Biochemist: The target is a bacterial monooxygenase, and the binder is a nanobody.

Target sequence: MKPVAVVATVVARPGCEAAVEARLRALVAPSRTDKGCIRYVLHKSQDDPRVFVFMEAWESRALLQSHLETEHIAAWRADAPELIESMDVKVLDDIA

Starting nanobody: QLQLQESGPGLVKPSETLSLTCTVSGGSVSAPNTYSGWIRQPPGKGLEWIGHIDDKGRTKYEPSLENRVTISVDTSKNQFSLKLSSVTAADTAVYYCARIKTPLGNFHRGQGTLVTVSS

Predicted complex (target, then binder):
Amino acid sequence: MKPVAVVATVVARPGCEAAVEARLRALVAPSRTDKGCIRYVLHKSQDDPRVFVFMEAWESRALLQSHLETEHIAAWRADAPELIESMDVKVLDDIA
Amino acid sequence: QLQLQESGPGLVKPSETLSLTCTVSGGSVSAPNTYSGWIRQPPGKGLEWIGHIDDKGRTKYEPSLENRVTISVDTSKNQFSLKLSSVTAADTAVYYCARIKTPLGNFHRGQGTLVTVSS
């Protein structure tokens, strides 16, 4: 099993920045208890208040997939279309 | 960068068909594991899901609209479209195209286009 890194970038709709931040903050504690979570840290861009980034690590791609199927992620995905302009998720190998 | 852009008339007469196109750039409209769809926001109301079409051409529509709505794809133009027939003033809304890619849940939405139904 090979660990994976994840970078997830969320862009809030204009005027939805505070609501998005609140929803993303609520994901942190549950996600850190999901099996296989190594790191799960929410960041806010210093340059654009609409931009939020999760920097994550998971013990395997399979455990990342289990995390994506949890109720807390499902709840976020149900609310996200009203609040965000985009979400881009990259799953990465460490190469240096 | 994947981008979605709505196009179509901003004014439609009652009883006619509302027709909108979403042009996809920076990616393929037919990419695997994608759902391409339409949502709208009537004045003073929340977002309403209209329907979507998946990468295999299967459609699903909001039940209250399903007898008036068609979503289709034109792969040669990298576009997908909405047709909503027999419109009334109740169909006035900002219309957005949107795309979700599974299983990671990547999501992109257009900036929206106002369609007014008026004589």
């Amino acid at each position: 099993m090979k660990p994976v890194a994840v970078v997830a970038t969320v862009v809030a709709r204009p005027g939805c920045e505070a609501a998005v931040e609140a929803r993303l903050r609520a994901l942190v504690a549950p996600s850190r208890t999901d099996k296989g979570c190594i790191r799960y840290v929410l960041h806010k861009s210093q340059d654009d208040p609409r931009v939020f980034v999760f920097m994550e690590a998971w013990e395997s791609r399979a455990l990342l997939q289990s995390h994506l199927e949890t109720e807390h992620i499902a709840a976020w995905r149900a609310d996200a279309p009203e609040l965000i302009e985009s979400m881009d998720v990259k799953v990465l190998d460490d190469i240096a | 960068q994947l981008q979605l852009q709505e196009s179509g008339p901003g004014l439609v007469k009652p009883s006619e068909t509302l027709s909108l196109t979403c042009t996809v750039s920076g990616g393929s409209v037919s990419a695997p594991n994608t759902y391409s769809g339409w949502i709208r926001q009537p004045p003073g109301k929340g977002l309403e899901w209209i329907g979507h079409i998946d990468d295999k051409g299967r459609t699903k529509y909001e039940p209250s609209l399903e007898n008036r709505v068609t979503i289709s794809v034109d792969t040669s133009k990298n576009q997908f479209s909405l047709k909503l027939s027999s419109v009334t003033a109740a169909d006035t809304a900002v219309y957005y195209c949107a795309r979700i890619k599974t299983p990671l849940g990547n999501f992109h939405r257009g900036q929206g286009t106002l369609v007014t139904v008026s004589s």

Where do they meet?

Structural biologist: Every structure and outcome here is a computational prediction, not an assay result. Numbering runs sequentially along each chain, without an antibody scheme. The target's site spans helix residues Q65, L68, R77 and A80 to E82, strand residues E85 to V89 and V91, and loop residues R13 and I84. The nanobody meets it mainly through its CDR3 loop, which includes positions 103 to 108, helped by framework residues L47 and R109.

Biochemist: What does P103A/F107R do in that loop?

Structural biologist: The binder's P103 touches target Q65 and makes a backbone hydrogen bond to R77. Its F107 rests against target P81, I84 and E85 and pairs backbones with M87. The mutant is a poorer predicted binder than the start, with no reliable placement. Either substitution could be responsible.

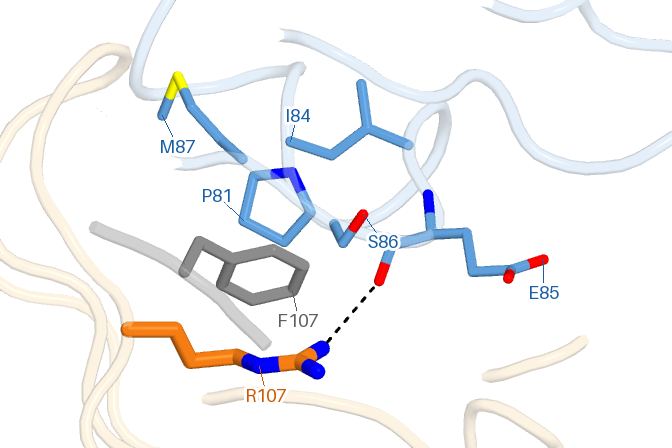
F107R is shown near target P81 and I84 to M87, with the old side chain gray, the new one orange and target residues blue. Here and below, any dashes link polar atoms that lie close in one sampled model; the text goes by what most predictions agree on, which may be fewer bonds.

Biochemist: And N106F?

Structural biologist: N106 lies against target D88 and V89 and hydrogen-bonds to the V89 backbone. Phenylalanine gives a poorer predicted binder than the start. Its pose is uncertain, but the ring may be too bulky beside this strand.

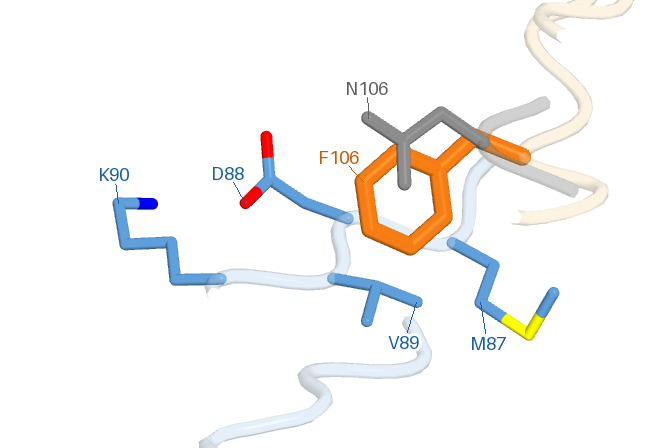
N106F is overlaid on the earlier pose beside target M87 to K90.

Biochemist: What about F107K?

Structural biologist: This replaces the ring lying against target P81, I84 and E85. The result is a poorer predicted binder, without a dependable pose. A flexible, charged side chain probably suits that largely nonpolar patch badly.

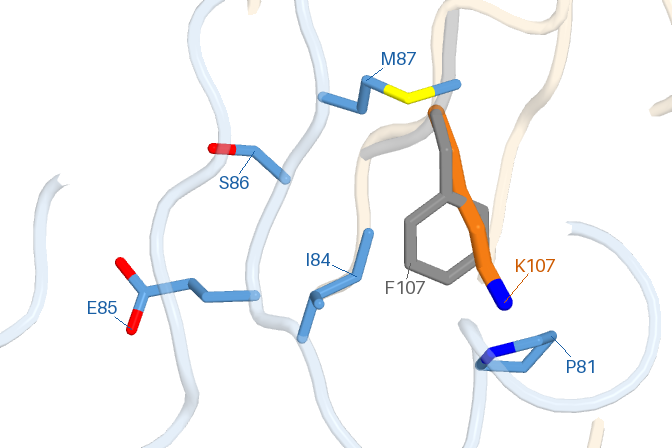
F107K is overlaid on the earlier pose near target P81, I84 and M87.

Biochemist: How does N106I fare?

Structural biologist: It removes the asparagine that hydrogen-bonds to target V89. This is a better predicted binder and becomes the best design so far. Isoleucine loses the bond but still contacts target D88 and V89. Its branched shape favors extended backbones, which may help the loop lie along the strand.

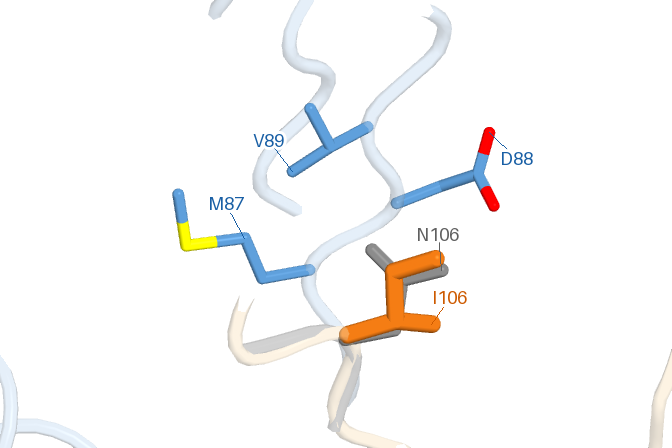
N106I appears beside target M87, D88 and V89.

Biochemist: Suppose G105Y/H108N is added.

Structural biologist: G105 only grazes target R77 and M87, while H108 contacts target S86. The pair makes a better predicted binder, and both substitutions carry forward. Y105 leans on target R77, N108 just brushes target E85 and S86, and binder L104 loses its backbone hydrogen bond to R77. The added ring may help, though this mutant alone cannot assign credit.

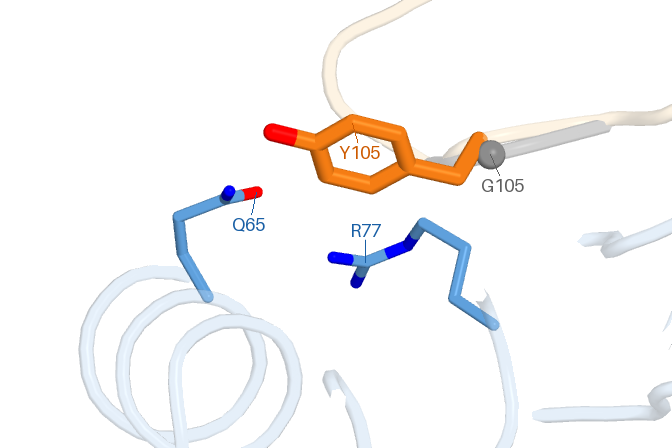
G105Y is drawn with target Q65 and R77.

Biochemist: From there, what about L104W/Y105Q?

Structural biologist: L104 sits against target V89 and V91, and Y105 against target R77. This is a far poorer predicted binder than the best design so far, and it cannot be placed reliably. Crowding at 104 or losing the ring at 105 could explain it.

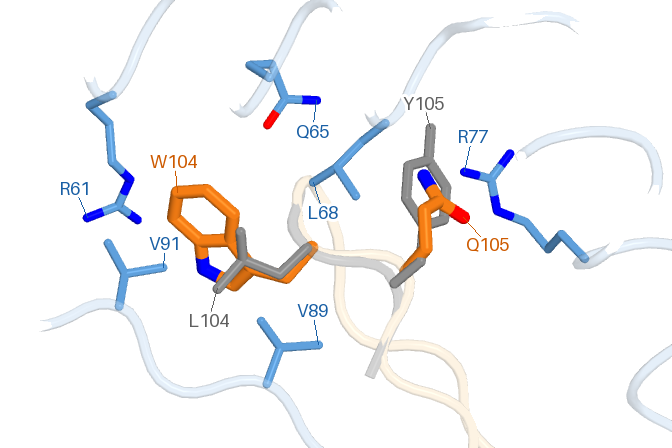
L104W/Y105Q is overlaid on the earlier pose near target R77, V89 and V91.

Biochemist: And L104I/I106V?

Structural biologist: L104 meets the target's V89 and V91, and I106 its D88 and V89. Though the chemistry changes little, the mutant is a far poorer predicted binder, with an unresolved pose. Exact shape may matter at one or both positions.

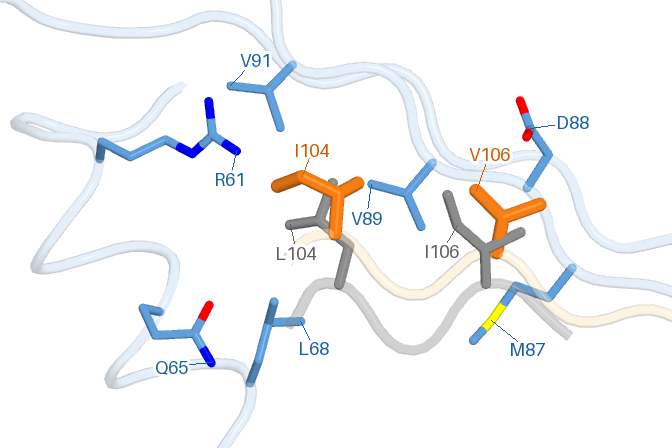
L104I/I106V is overlaid on the earlier pose near target D88, V89 and V91.

Biochemist: What happens with L104G/F107Q?

Structural biologist: L104 covers the target's valines, while F107 now contacts target P81, I84 and S86 and pairs with the M87 backbone. A far poorer predicted binder results, with no trustworthy placement. Removing both hydrophobic side chains probably leaves too little nonpolar surface to bury.

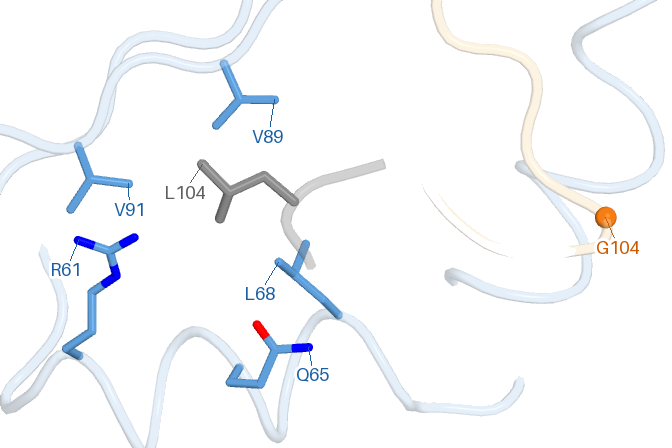
L104G is overlaid on the earlier pose near target L68, V89 and V91.

Biochemist: What does P103N do?

Structural biologist: In the best design so far, P103 has a backbone hydrogen bond to target Q65. Asparagine makes this a far poorer predicted binder, and its contacts are uncertain. Proline restricts the backbone, so it may be holding the loop in shape.

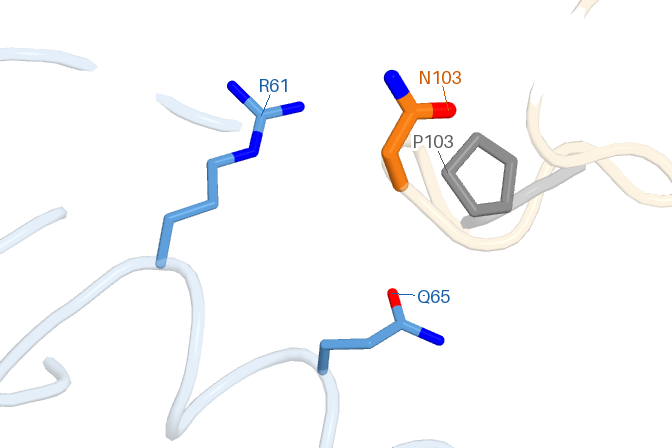
P103N appears with target R61 and Q65.

Biochemist: And L104D?

Structural biologist: The leucine lies against target V89 and V91. With aspartate, the design is a far poorer predicted binder and has no settled pose. Burying a charge against valines would likely mean shedding water with nothing gained in return.

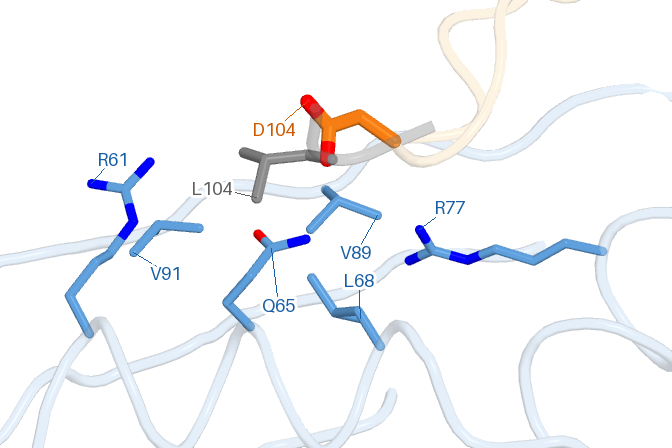
L104D is drawn near target L68, R77, V89 and V91.

Biochemist: How about Y105W?

Structural biologist: Y105 rests on target R77. The tryptophan mutant is a better predicted binder and becomes the best design so far. W105 keeps that contact and reaches target A80, P81 and M87, although binder I106 loses touch with target V89. The larger ring probably helps by spanning helix and strand.

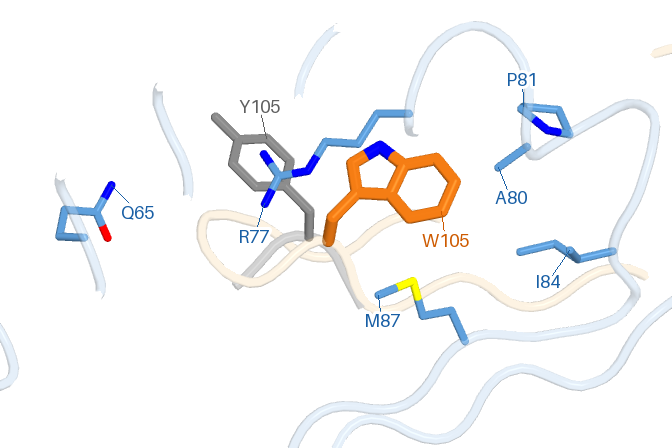
Y105W is shown among target R77, A80, P81 and M87.

Biochemist: With that in place, what does F107W do?

Structural biologist: F107 now touches target P81, I84, E85 and S86, still pairing backbones with M87. Here tryptophan yields a far poorer predicted binder. No reliable pose emerges, but the larger ring may not fit without disturbing that pairing.

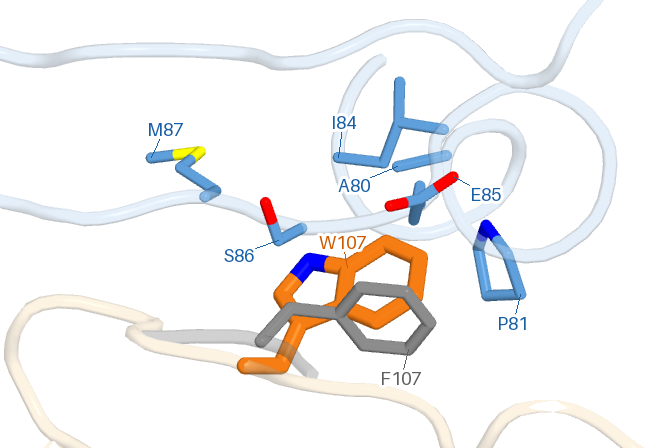
F107W appears near target A80, P81 and I84 to M87.

Biochemist: And F107T?

Structural biologist: It replaces the same ring between target P81 and the strand. This too is a far poorer predicted binder, with uncertain placement. Threonine is probably too small and polar to fill the space.

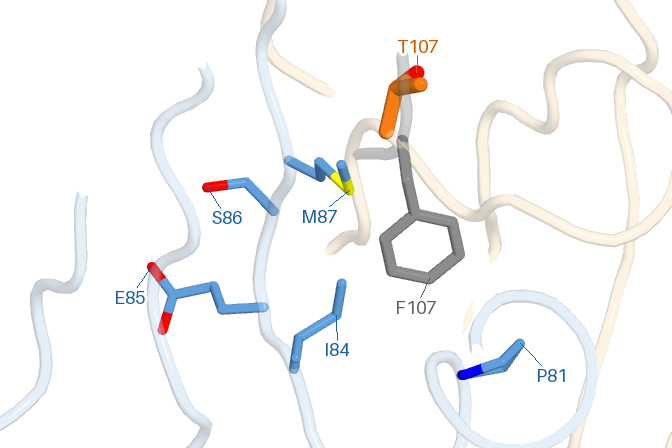
F107T is overlaid on the earlier pose near target P81 and I84 to M87.

Biochemist: What comes of W105D?

Structural biologist: W105 covers target R77, A80, P81 and M87. The mutant is a far poorer predicted binder. Of those partners, aspartate keeps only R77, forming a salt bridge. Binder L47 also gains a backbone hydrogen bond to target E82, and I106 regains target V89. Apparently these gains cannot replace the ring's broad contact.

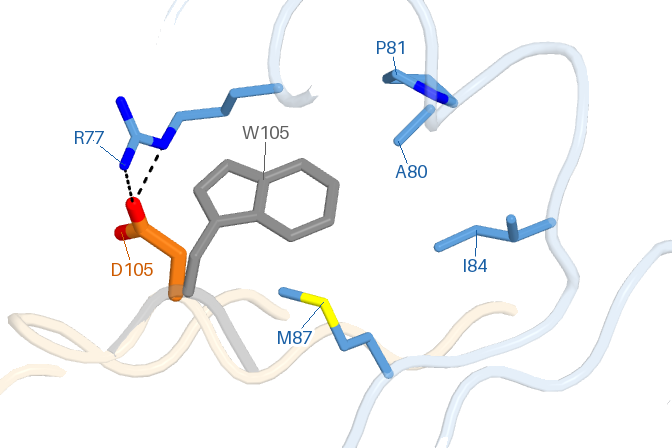
W105D is drawn with target R77, A80, P81, I84 and M87.

Biochemist: What about P103D/L104I?

Structural biologist: P103's backbone now hydrogen-bonds to target R77, and L104 contacts target V89 and V91. Together the substitutions give a far poorer predicted binder, lacking a credible pose. A looser loop, a changed fit against the valines, or both could be responsible.

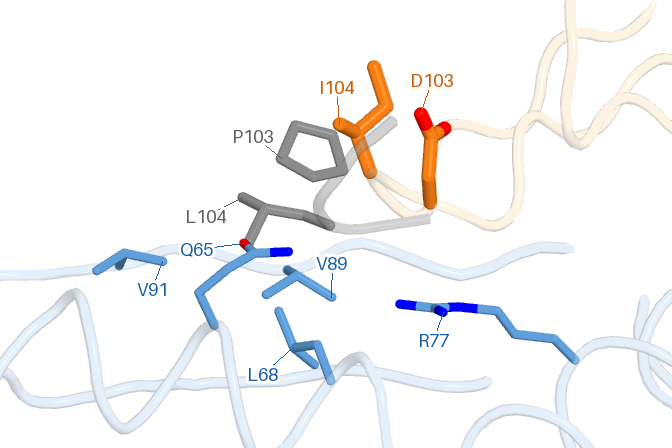
P103D/L104I appears near target Q65, R77, V89 and V91.

Biochemist: And N108H, restoring the starting residue?

Structural biologist: N108 only skims target E85 and S86. The mutant is about as good a predicted binder, so the best design so far keeps asparagine. Histidine recovers contact with S86 to no evident benefit, suggesting that tyrosine drove the earlier gain from G105Y/H108N.

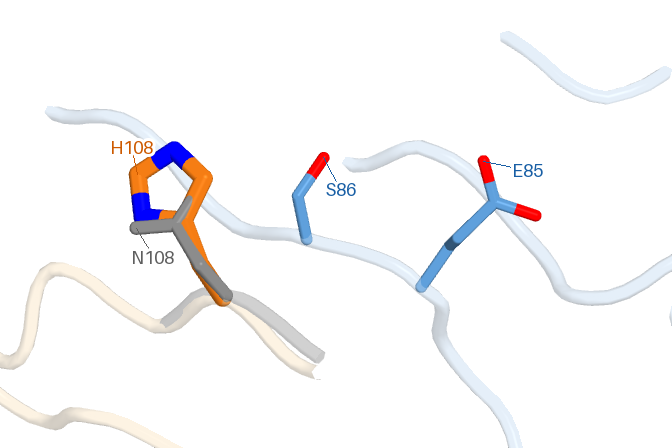
N108H is shown beside target E85 and S86.

Biochemist: How does W105Q fare?

Structural biologist: The tryptophan spans target R77, A80, P81 and M87. Glutamine leaves a far poorer predicted binder, retaining only the R77 contact at this position. Since neutral glutamine suffers as aspartate does, losing the ring probably matters more than charge.

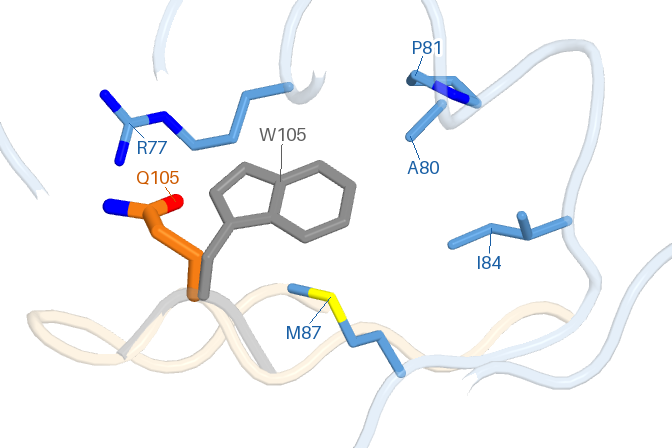
W105Q appears with target R77, A80, P81, I84 and M87.

Biochemist: What does N108E do?

Structural biologist: N108 makes only glancing contact with target E85 and S86. With glutamate, the nanobody is a far poorer predicted binder and cannot be positioned confidently. Those slight contacts don't explain the drop, though repulsion from target E85 might.

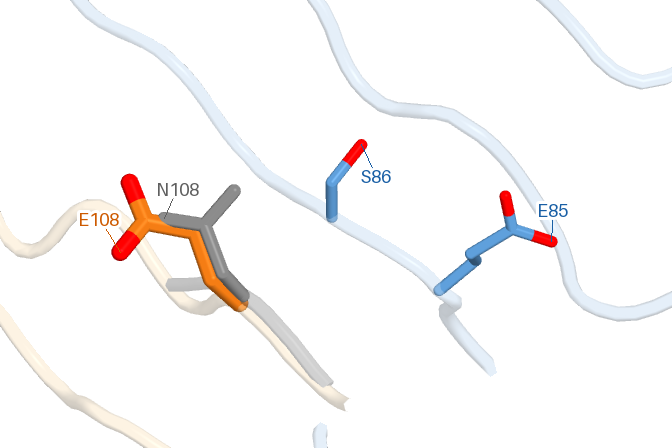
N108E is overlaid on the earlier pose beside target E85 and S86.

Biochemist: And F107Y?

Structural biologist: F107 sits against target P81, I84, E85 and S86. Tyrosine makes a poorer predicted binder, so phenylalanine stays. The new residue keeps the backbone bond to target M87 and every contact except E85. Its hydroxyl may shift the ring or be costly to bury.

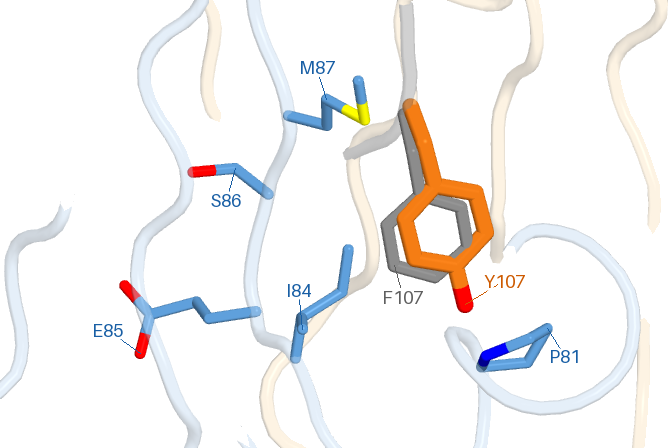
F107Y is drawn with target P81 and I84 to M87.

Biochemist: Which design is best overall?

Structural biologist: The one carrying G105W/N106I/H108N. It is a far better predicted binder than the start, with a confidently modelled interface.

Its sequence is: QLQLQESGPGLVKPSETLSLTCTVSGGSVSAPNTYSGWIRQPPGKGLEWIGHIDDKGRTKYEPSLENRVTISVDTSKNQFSLKLSSVTAADTAVYYCARIKTPLWIFNRGQGTLVTVSS

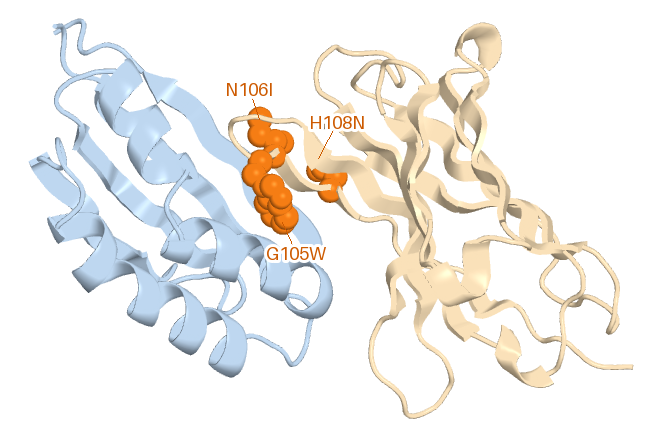
The whole final complex shows the target in pale blue, the binder in pale orange and the side chains of G105W/N106I/H108N as orange spheres.

Biochemist: So what does this target want from a binder?

Structural biologist: The predictions favor a hydrophobic CDR3 lying along the target's strand, with binder F107 and R109 pairing backbones with target M87 and E85. Binder R109 also hydrogen-bonds to the backbone of target P81 and touches target R13 despite their like charges. Elsewhere in the framework, Q41 hydrogen-bonds to target R13 and L47 contacts target E82, though no mutant tests these framework positions.

Within the binder's loop, the predictions favor proline at 103, leucine at 104 against target V89 and V91, and a large aromatic at 105, preferably tryptophan, across target R77, A80, P81 and M87. Isoleucine suits 106, beside target D88, and phenylalanine outperforms every alternative tried at 107, against target P81 and I84. Position 108 accepts asparagine or histidine.

They argue against acidic residues at 104, 105 or 108, smaller polar replacements for W105, phenylalanine at 106, and anything larger, more polar or charged at 107. On this surface, well-fitted nonpolar contact is expected to count for more than an added salt bridge or side-chain hydrogen bond.